The starting design is an 89-residue minibinder that rests its first and third helices against a helical surface of its target, a STAS domain-containing protein from Micromonosporaceae.

Target: MRTRDDGTIVLQPHGEVGLDAAVELRQTLVHLVRRVRPCRLVVDLAEVTSLDDINAGTLVAIVPVADEHGVAVFLDNSPAGVADLLCACGVPQQRLRPLPA

Starting design: SDEEIKEFVEEQIKEVKRVIKEAKEKGGGDKEVRKLVKQLEKKAKELEKYVKNRKAKNKVIPLYGKVMKIYNDLRAALEDYLAELAANN

Computed backbone of the complex, before any changes:
Amino acid sequence: MRTRDDGTIVLQPHGEVGLDAAVELRQTLVHLVRRVRPCRLVVDLAEVTSLDDINAGTLVAIVPVADEHGVAVFLDNSPAGVADLLCACGVPQQRLRPLPA
Amino acid sequence: SDEEIKEFVEEQIKEVKRVIKEAKEKGGGDKEVRKLVKQLEKKAKELEKYVKNRKAKNKVIPLYGKVMKIYNDLRAALEDYLAELAANN
């Protein structure tokens, strides 16, 4: 986790994000959104090789929760398979960056 | 796999039940905590039935998400209440 100069917090998971990471991912996101409350939270998915359905659901579900707390969440650099899964889970398209061609 | 998801969700239900117990023991004096306990008990029972009845993951995962949202709301409400008690003592 890192903080940009503008106060944006960036999470960058790596590799296979499976069920063994699901509790930690949820707890980290909830803490950031409810307690830390940066204006922006970026989840940088560039290094994710796979994402299971529970974790995909968590990433999508945190968006409206974050909005309730004044935190804009973005899901950046999703590989195509990850982006397809997030879309299937109902992610708002404006939260996926960069947008598909 | 569906079986791995089922096992994971069952583990999360155990954690949900642990927090319900803690909230009843420590947070019974707070209206918001009591309200969230009631909501969480109801939704966790529904999720437990889905898992026991081996519902497909496209039914289980959304209900799991609803349960975990209420779980997180309850944990936050309990933390806030306990912090209020400590500050007032």

The binder's Ile5, Phe8, Ile61 and Tyr64 gather around target Ile54. Farther along helix 3, the binder passes target Arg26 and Val30, and its acidic side chains pair with target Arg34 and Arg35.

All structures and binding outcomes here are computed, not measured. Each design mutates the reference, the best binder so far, which is initially the starting design.

## Design 1: Q12M

Does Q12M weaken or strengthen association with the target?

Prediction: It weakens it greatly. Gln12, on binder helix 1, hydrogen-bonds to target Arg26, whereas the methionine variant has no reliable pose. Losing a polar partner for arginine may contribute, though that need not be the whole cause.

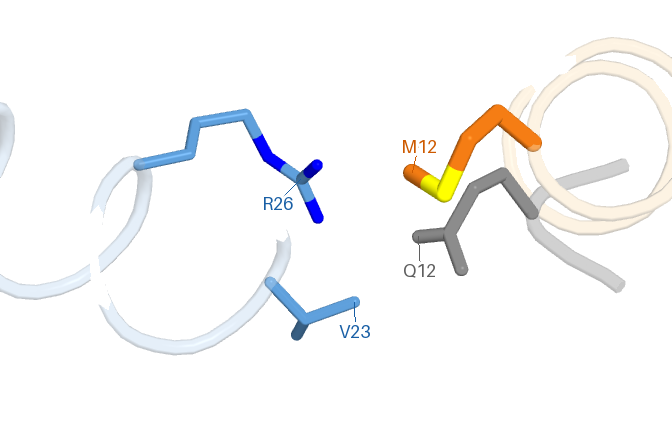
Q12M beside target Val23 and Arg26, with the old side chain gray, the new one orange and target residues blue. The close-ups each come from a single predicted structure, whose polar contacts are dashed; the description keeps to bonds found in a majority of the models.

## Design 2: I61P

If the reference acquires I61P, which way does binding move?

Prediction: Sharply downward, most likely. Ile61, on binder helix 3, touches target Asp53 and Ile54; proline keeps only Asp53. Salt bridges from binder Lys57 and Asp80 also disappear, suggesting that proline disturbs the helix as well as the packing.

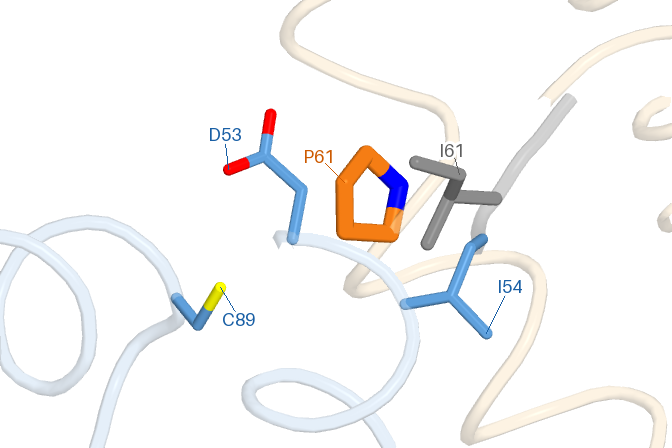
I61P with target Asp53, Ile54 and Cys89.

## Design 3: I5P

Is I5P better, worse or a tie?

Prediction: Far worse. Binder Ile5 lies against target Ile54, while proline meets target Leu19 instead. Lost packing and strain in helix 1 are both plausible causes.

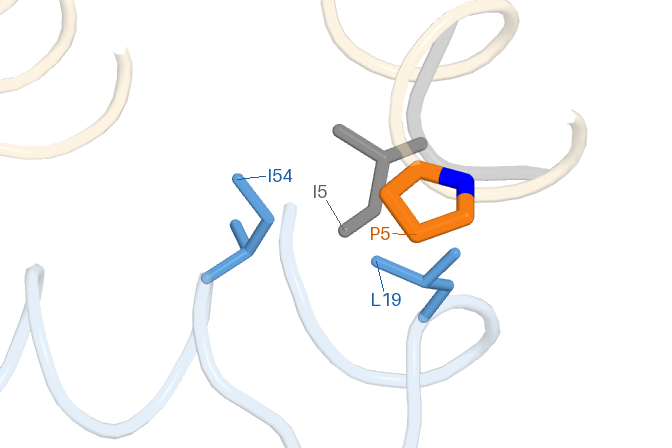
I5P with target Leu19 and Ile54.

## Design 4: I61E

How does I61E stack up against the reference?

Prediction: Far behind it. Isoleucine's contacts with target Asp53 and Ile54 give way to an uncertain placement of the binder. A negative charge probably suits neither the acidic neighbor nor the hydrophobic one.

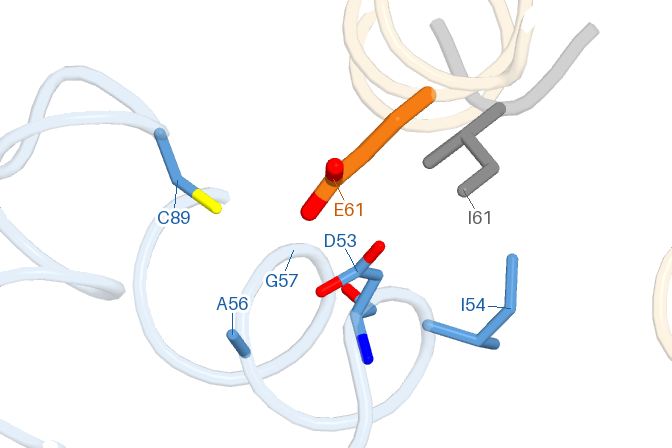
I61E with target Asp53, Ile54, Ala56, Gly57 and Cys89.

## Design 5: G65D

Up, down or flat: how does G65D affect binding?

Prediction: Up. Gly65, on binder helix 3, has no stable target contact, but aspartate reaches target Gly57 and Ala61. A side chain here may fill a gap and steady the helix. The gain comes despite losing the hydrogen bond from binder Gln12 to target Arg26 and the contact of binder Ala76 with target Arg34. G65D is carried forward in the reference.

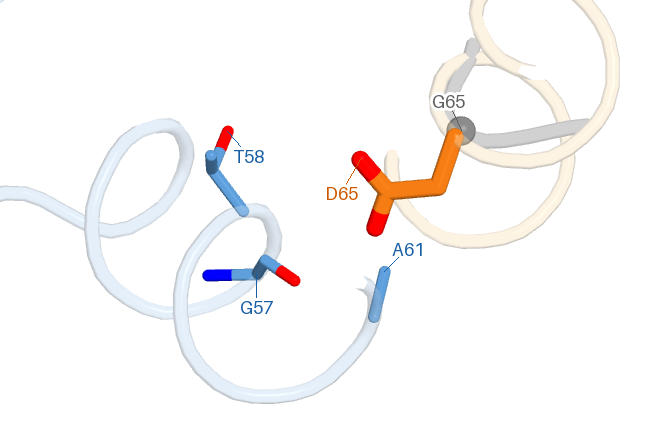
G65D with target Gly57, Thr58 and Ala61.

## Design 6: F8Y

Is F8Y neutral for binding?

Prediction: No, it is detrimental. Phe8, on binder helix 1, nestles among target Leu19, Ala22, Val23 and Ile54. Tyrosine does too, so the contacts do not explain the loss. Its hydroxyl may be costly to bury in this nonpolar patch.

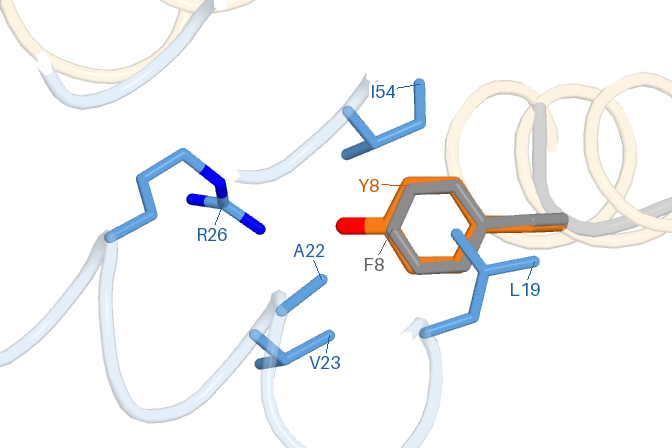
F8Y with target Leu19, Ala22, Val23, Arg26 and Ile54.

## Design 7: E4W

Does E4W loosen or tighten the association?

Prediction: It loosens it greatly. Glu4, on binder helix 1, only grazes target Leu19, yet tryptophan leaves no dependable pose. So faint a contact explains little, though the bulky ring may crowd the interface.

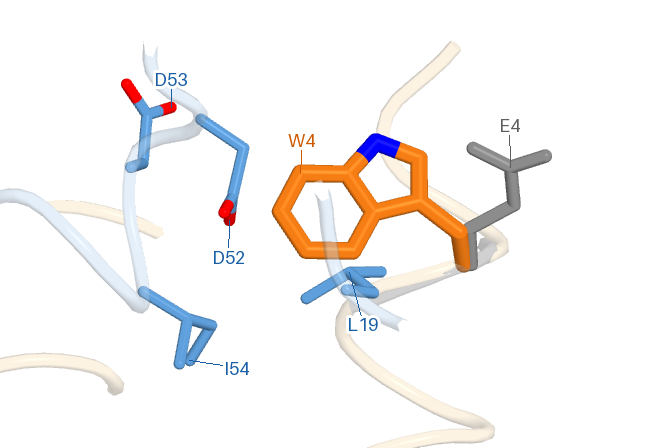
E4W laid onto the earlier design's pose, with target Leu19, Asp52, Asp53 and Ile54.

## Design 8: I61N

Where would binding go if the reference took on I61N?

Prediction: Steeply downward, most likely. Isoleucine rests on target Asp53 and Ile54, but the asparagine variant cannot be placed reliably. Since even an uncharged polar residue fares badly, this position probably needs hydrophobic packing.

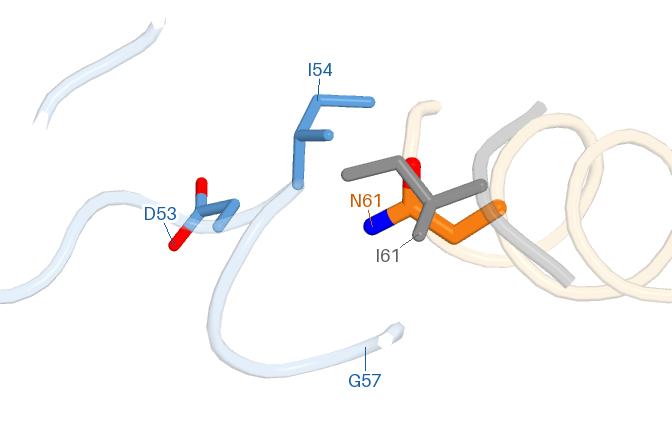
I61N laid onto the earlier design's pose, with target Asp53, Ile54 and Gly57.

## Design 9: N72Y

Which tag fits N72Y: better, worse or tie?

Prediction: Better. Asn72, on binder helix 3, hydrogen-bonds to target Arg26 and touches Val30. Tyrosine lies across target Arg26, Gln27 and Val30, while binder Asp65 gains a salt bridge to that arginine. Broader packing and the new charge pair plausibly outweigh the lost hydrogen bond. N72Y joins G65D in the reference.

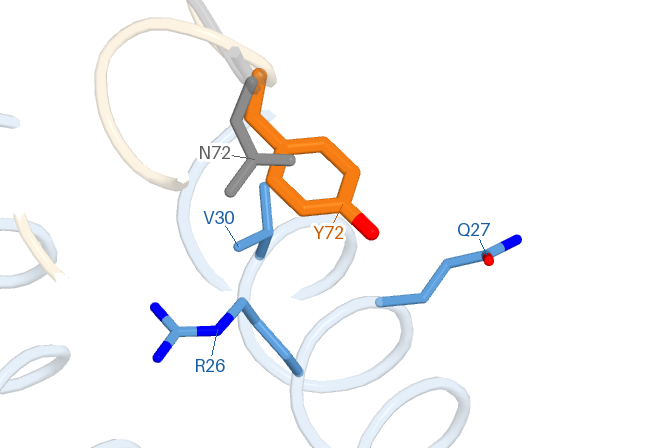
N72Y with target Arg26, Gln27 and Val30.

## Design 10: N53A

How does N53A compare with the reference?

Prediction: Roughly level. Neither asparagine nor alanine at this position on binder helix 2 makes lasting contact with the target. The reference keeps Asn53.

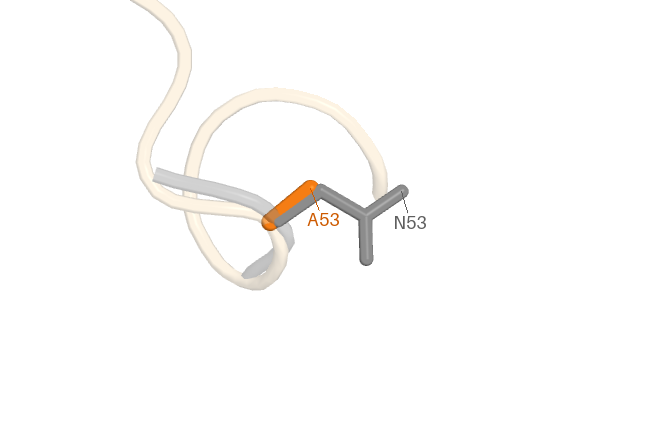
N53A, with no target residue close enough to be drawn.

## Design 11: V9I

Does V9I send binding up, send it down or leave it flat?

Prediction: Flat. Val9, on binder helix 1, brushes target Ile54, and isoleucine meets it more fully. Extra contact with an already surrounded residue apparently adds little, and Val9 stays.

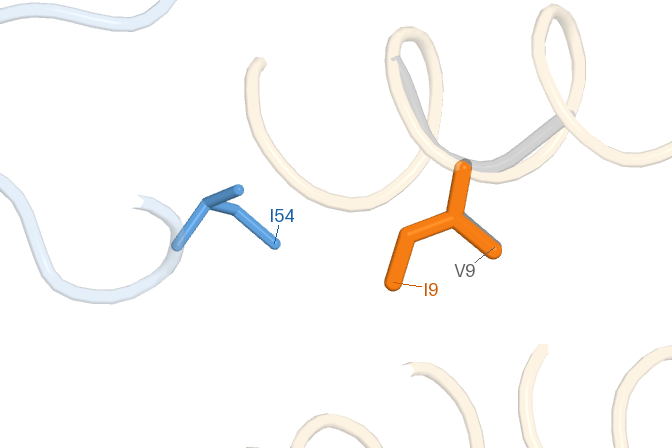
V9I with target Ile54.

## Design 12: F8L

Is F8L a neutral change?

Prediction: No, it is highly detrimental. Phenylalanine spans target Leu19, Ala22, Val23 and Ile54, while leucine yields no convincing pose. Hydrophobicity alone seems insufficient without the ring's size and shape.

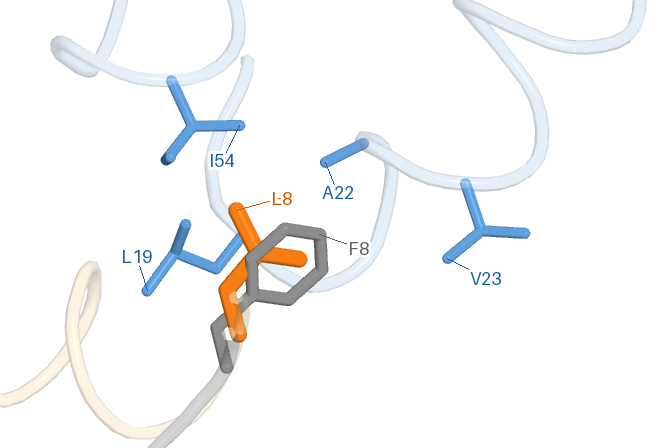
F8L laid onto the earlier design's pose, with target Leu19, Ala22, Val23 and Ile54.

## Design 13: M68Q

Does M68Q weaken or strengthen binding?

Prediction: It does neither. Methionine and glutamine both lean on target Arg26 from binder helix 3, suggesting that reach matters more than polarity here. The reference retains Met68.

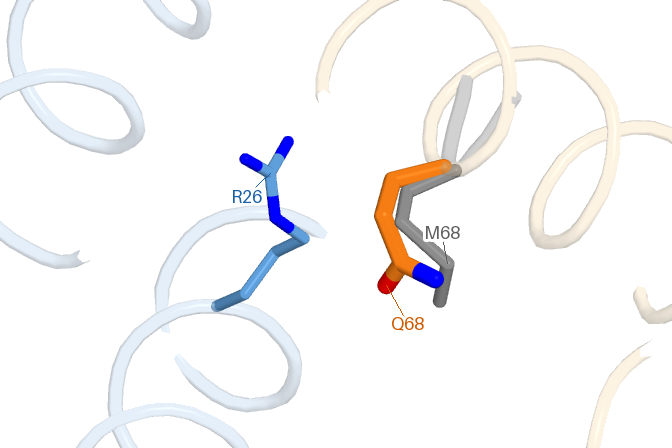
M68Q with target Arg26.

## Design 14: D65N

Suppose the reference acquires D65N: where does binding move?

Prediction: Probably nowhere. Asparagine replaces the salt bridge to target Arg26 with a hydrogen bond and still touches target Ala61. The charge therefore appears dispensable, although binder Asp65 stays.

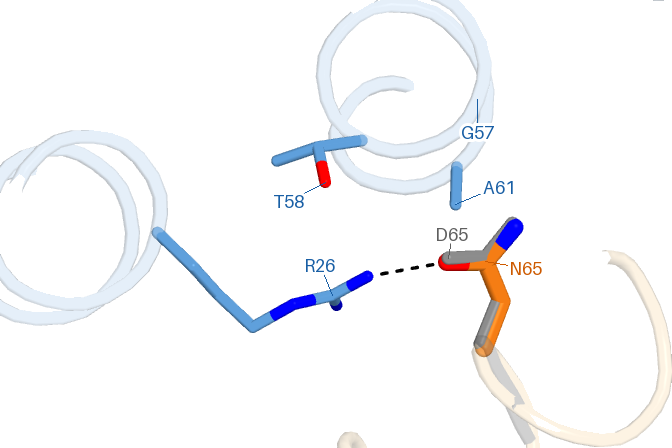
D65N with target Arg26, Gly57, Thr58 and Ala61.

## Design 15: D73E

Does D73E rate as better, worse or a tie?

Prediction: A tie. Asp73, on binder helix 3, forms a salt bridge with target Arg34. Glutamate loses it and sits near the like charge of target Glu68. These changes look unfavorable, so the contacts do not explain the tie. Asp73 remains.

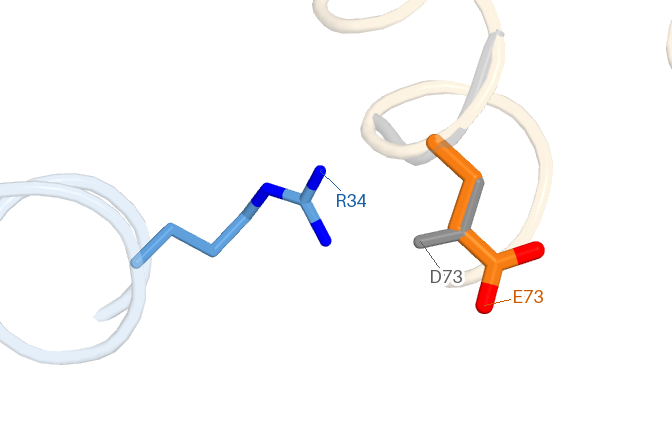
D73E with target Arg34.

## Design 16: Y72V

Where does Y72V stand against the reference?

Prediction: Far behind it. Tyrosine covers target Arg26, Gln27 and Val30, whereas valine leaves the binder's position uncertain. Valine is short, favors helices only weakly and lacks the hydrogen bonding that asparagine offers here, any of which could contribute.

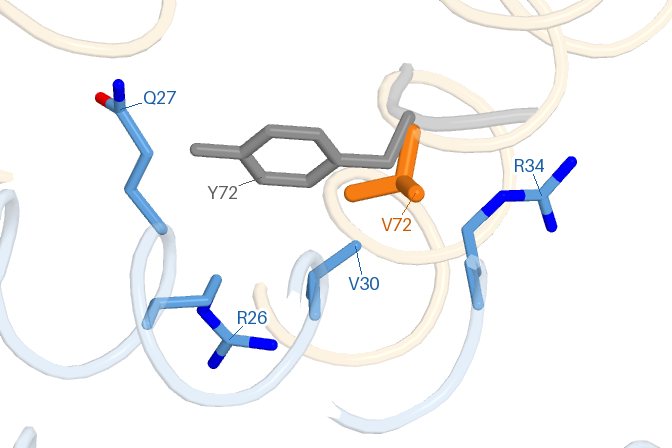
Y72V laid onto the earlier design's pose, with target Arg26, Gln27, Val30 and Arg34.

## Design 17: F8M

Up, down or flat: what does F8M do to binding?

Prediction: Far down. No reliable pose emerges with methionine. Its flexible chain probably cannot reproduce the ring's fit against target Leu19, Ala22, Val23 and Ile54.

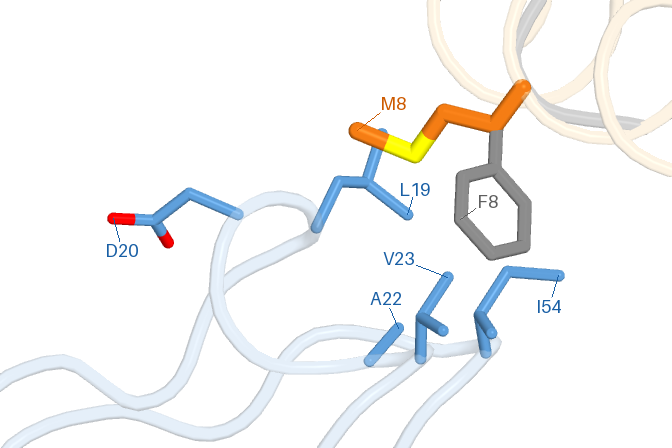
F8M laid onto the earlier design's pose, with target Leu19, Asp20, Ala22, Val23 and Ile54.

## Design 18: F8K

Is F8K neutral as far as binding goes?

Prediction: No, it is strongly detrimental. With lysine replacing the ring on the target's nonpolar patch, the binder finds no trustworthy placement. Burying a charge likely compounds the loss of shape.

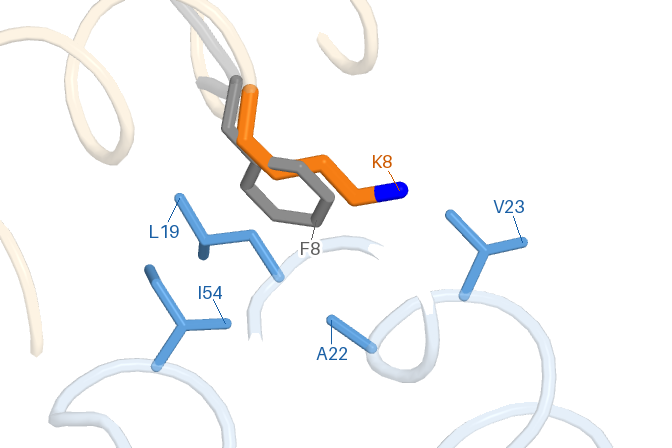
F8K laid onto the earlier design's pose, with target Leu19, Ala22, Val23 and Ile54.

## Design 19: E79Q

Does E79Q weaken or strengthen the association?

Prediction: Neither. Glu79, on binder helix 3, forms a salt bridge with target Arg35, while glutamine makes no persistent contact. Binder Asp80 also pairs with that arginine and may cover the loss. The reference is unchanged.

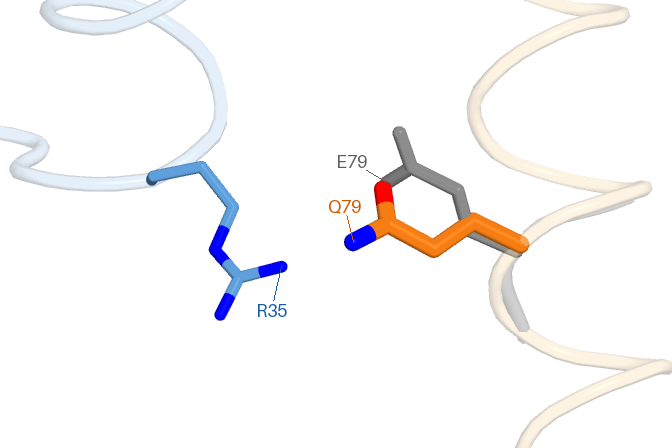
E79Q with target Arg35.

## The resulting design

The best design overall is G65D/N72Y, predicted to bind far better than the start, with a confidently modeled interface.

Final design: SDEEIKEFVEEQIKEVKRVIKEAKEKGGGDKEVRKLVKQLEKKAKELEKYVKNRKAKNKVIPLYDKVMKIYYDLRAALEDYLAELAANN

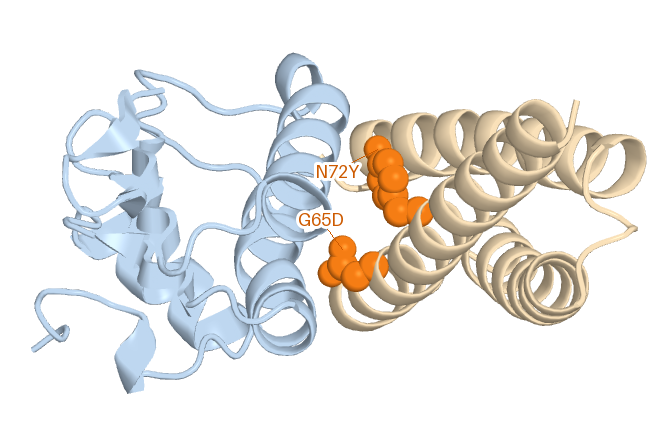
The whole final complex, with the target pale blue, the binder pale orange and the G65D/N72Y side chains as orange spheres.

## What this target wants

The predictions favor a hydrophobic cluster around target Ile54, built from binder Ile5, Phe8, Ile61 and Tyr64, the last of these untested. Position 8 prefers phenylalanine: tyrosine costs something, and the nonaromatic replacements tried cost much more.

On binder helix 3, they favor aspartate or asparagine at position 65, reaching target Ala61 and Arg26, and tyrosine at position 72, covering target Arg26, Gln27 and Val30. The salt bridges from binder Asp73 and Glu79 appear individually dispensable, and binder positions 9, 53 and 68 tolerate the mutations tried.

The changes predicted to be worth avoiding in the binder are proline at positions 5 or 61, polar or acidic residues at 61, tryptophan at 4, methionine at 12, valine at 72 and loss of the ring at 8.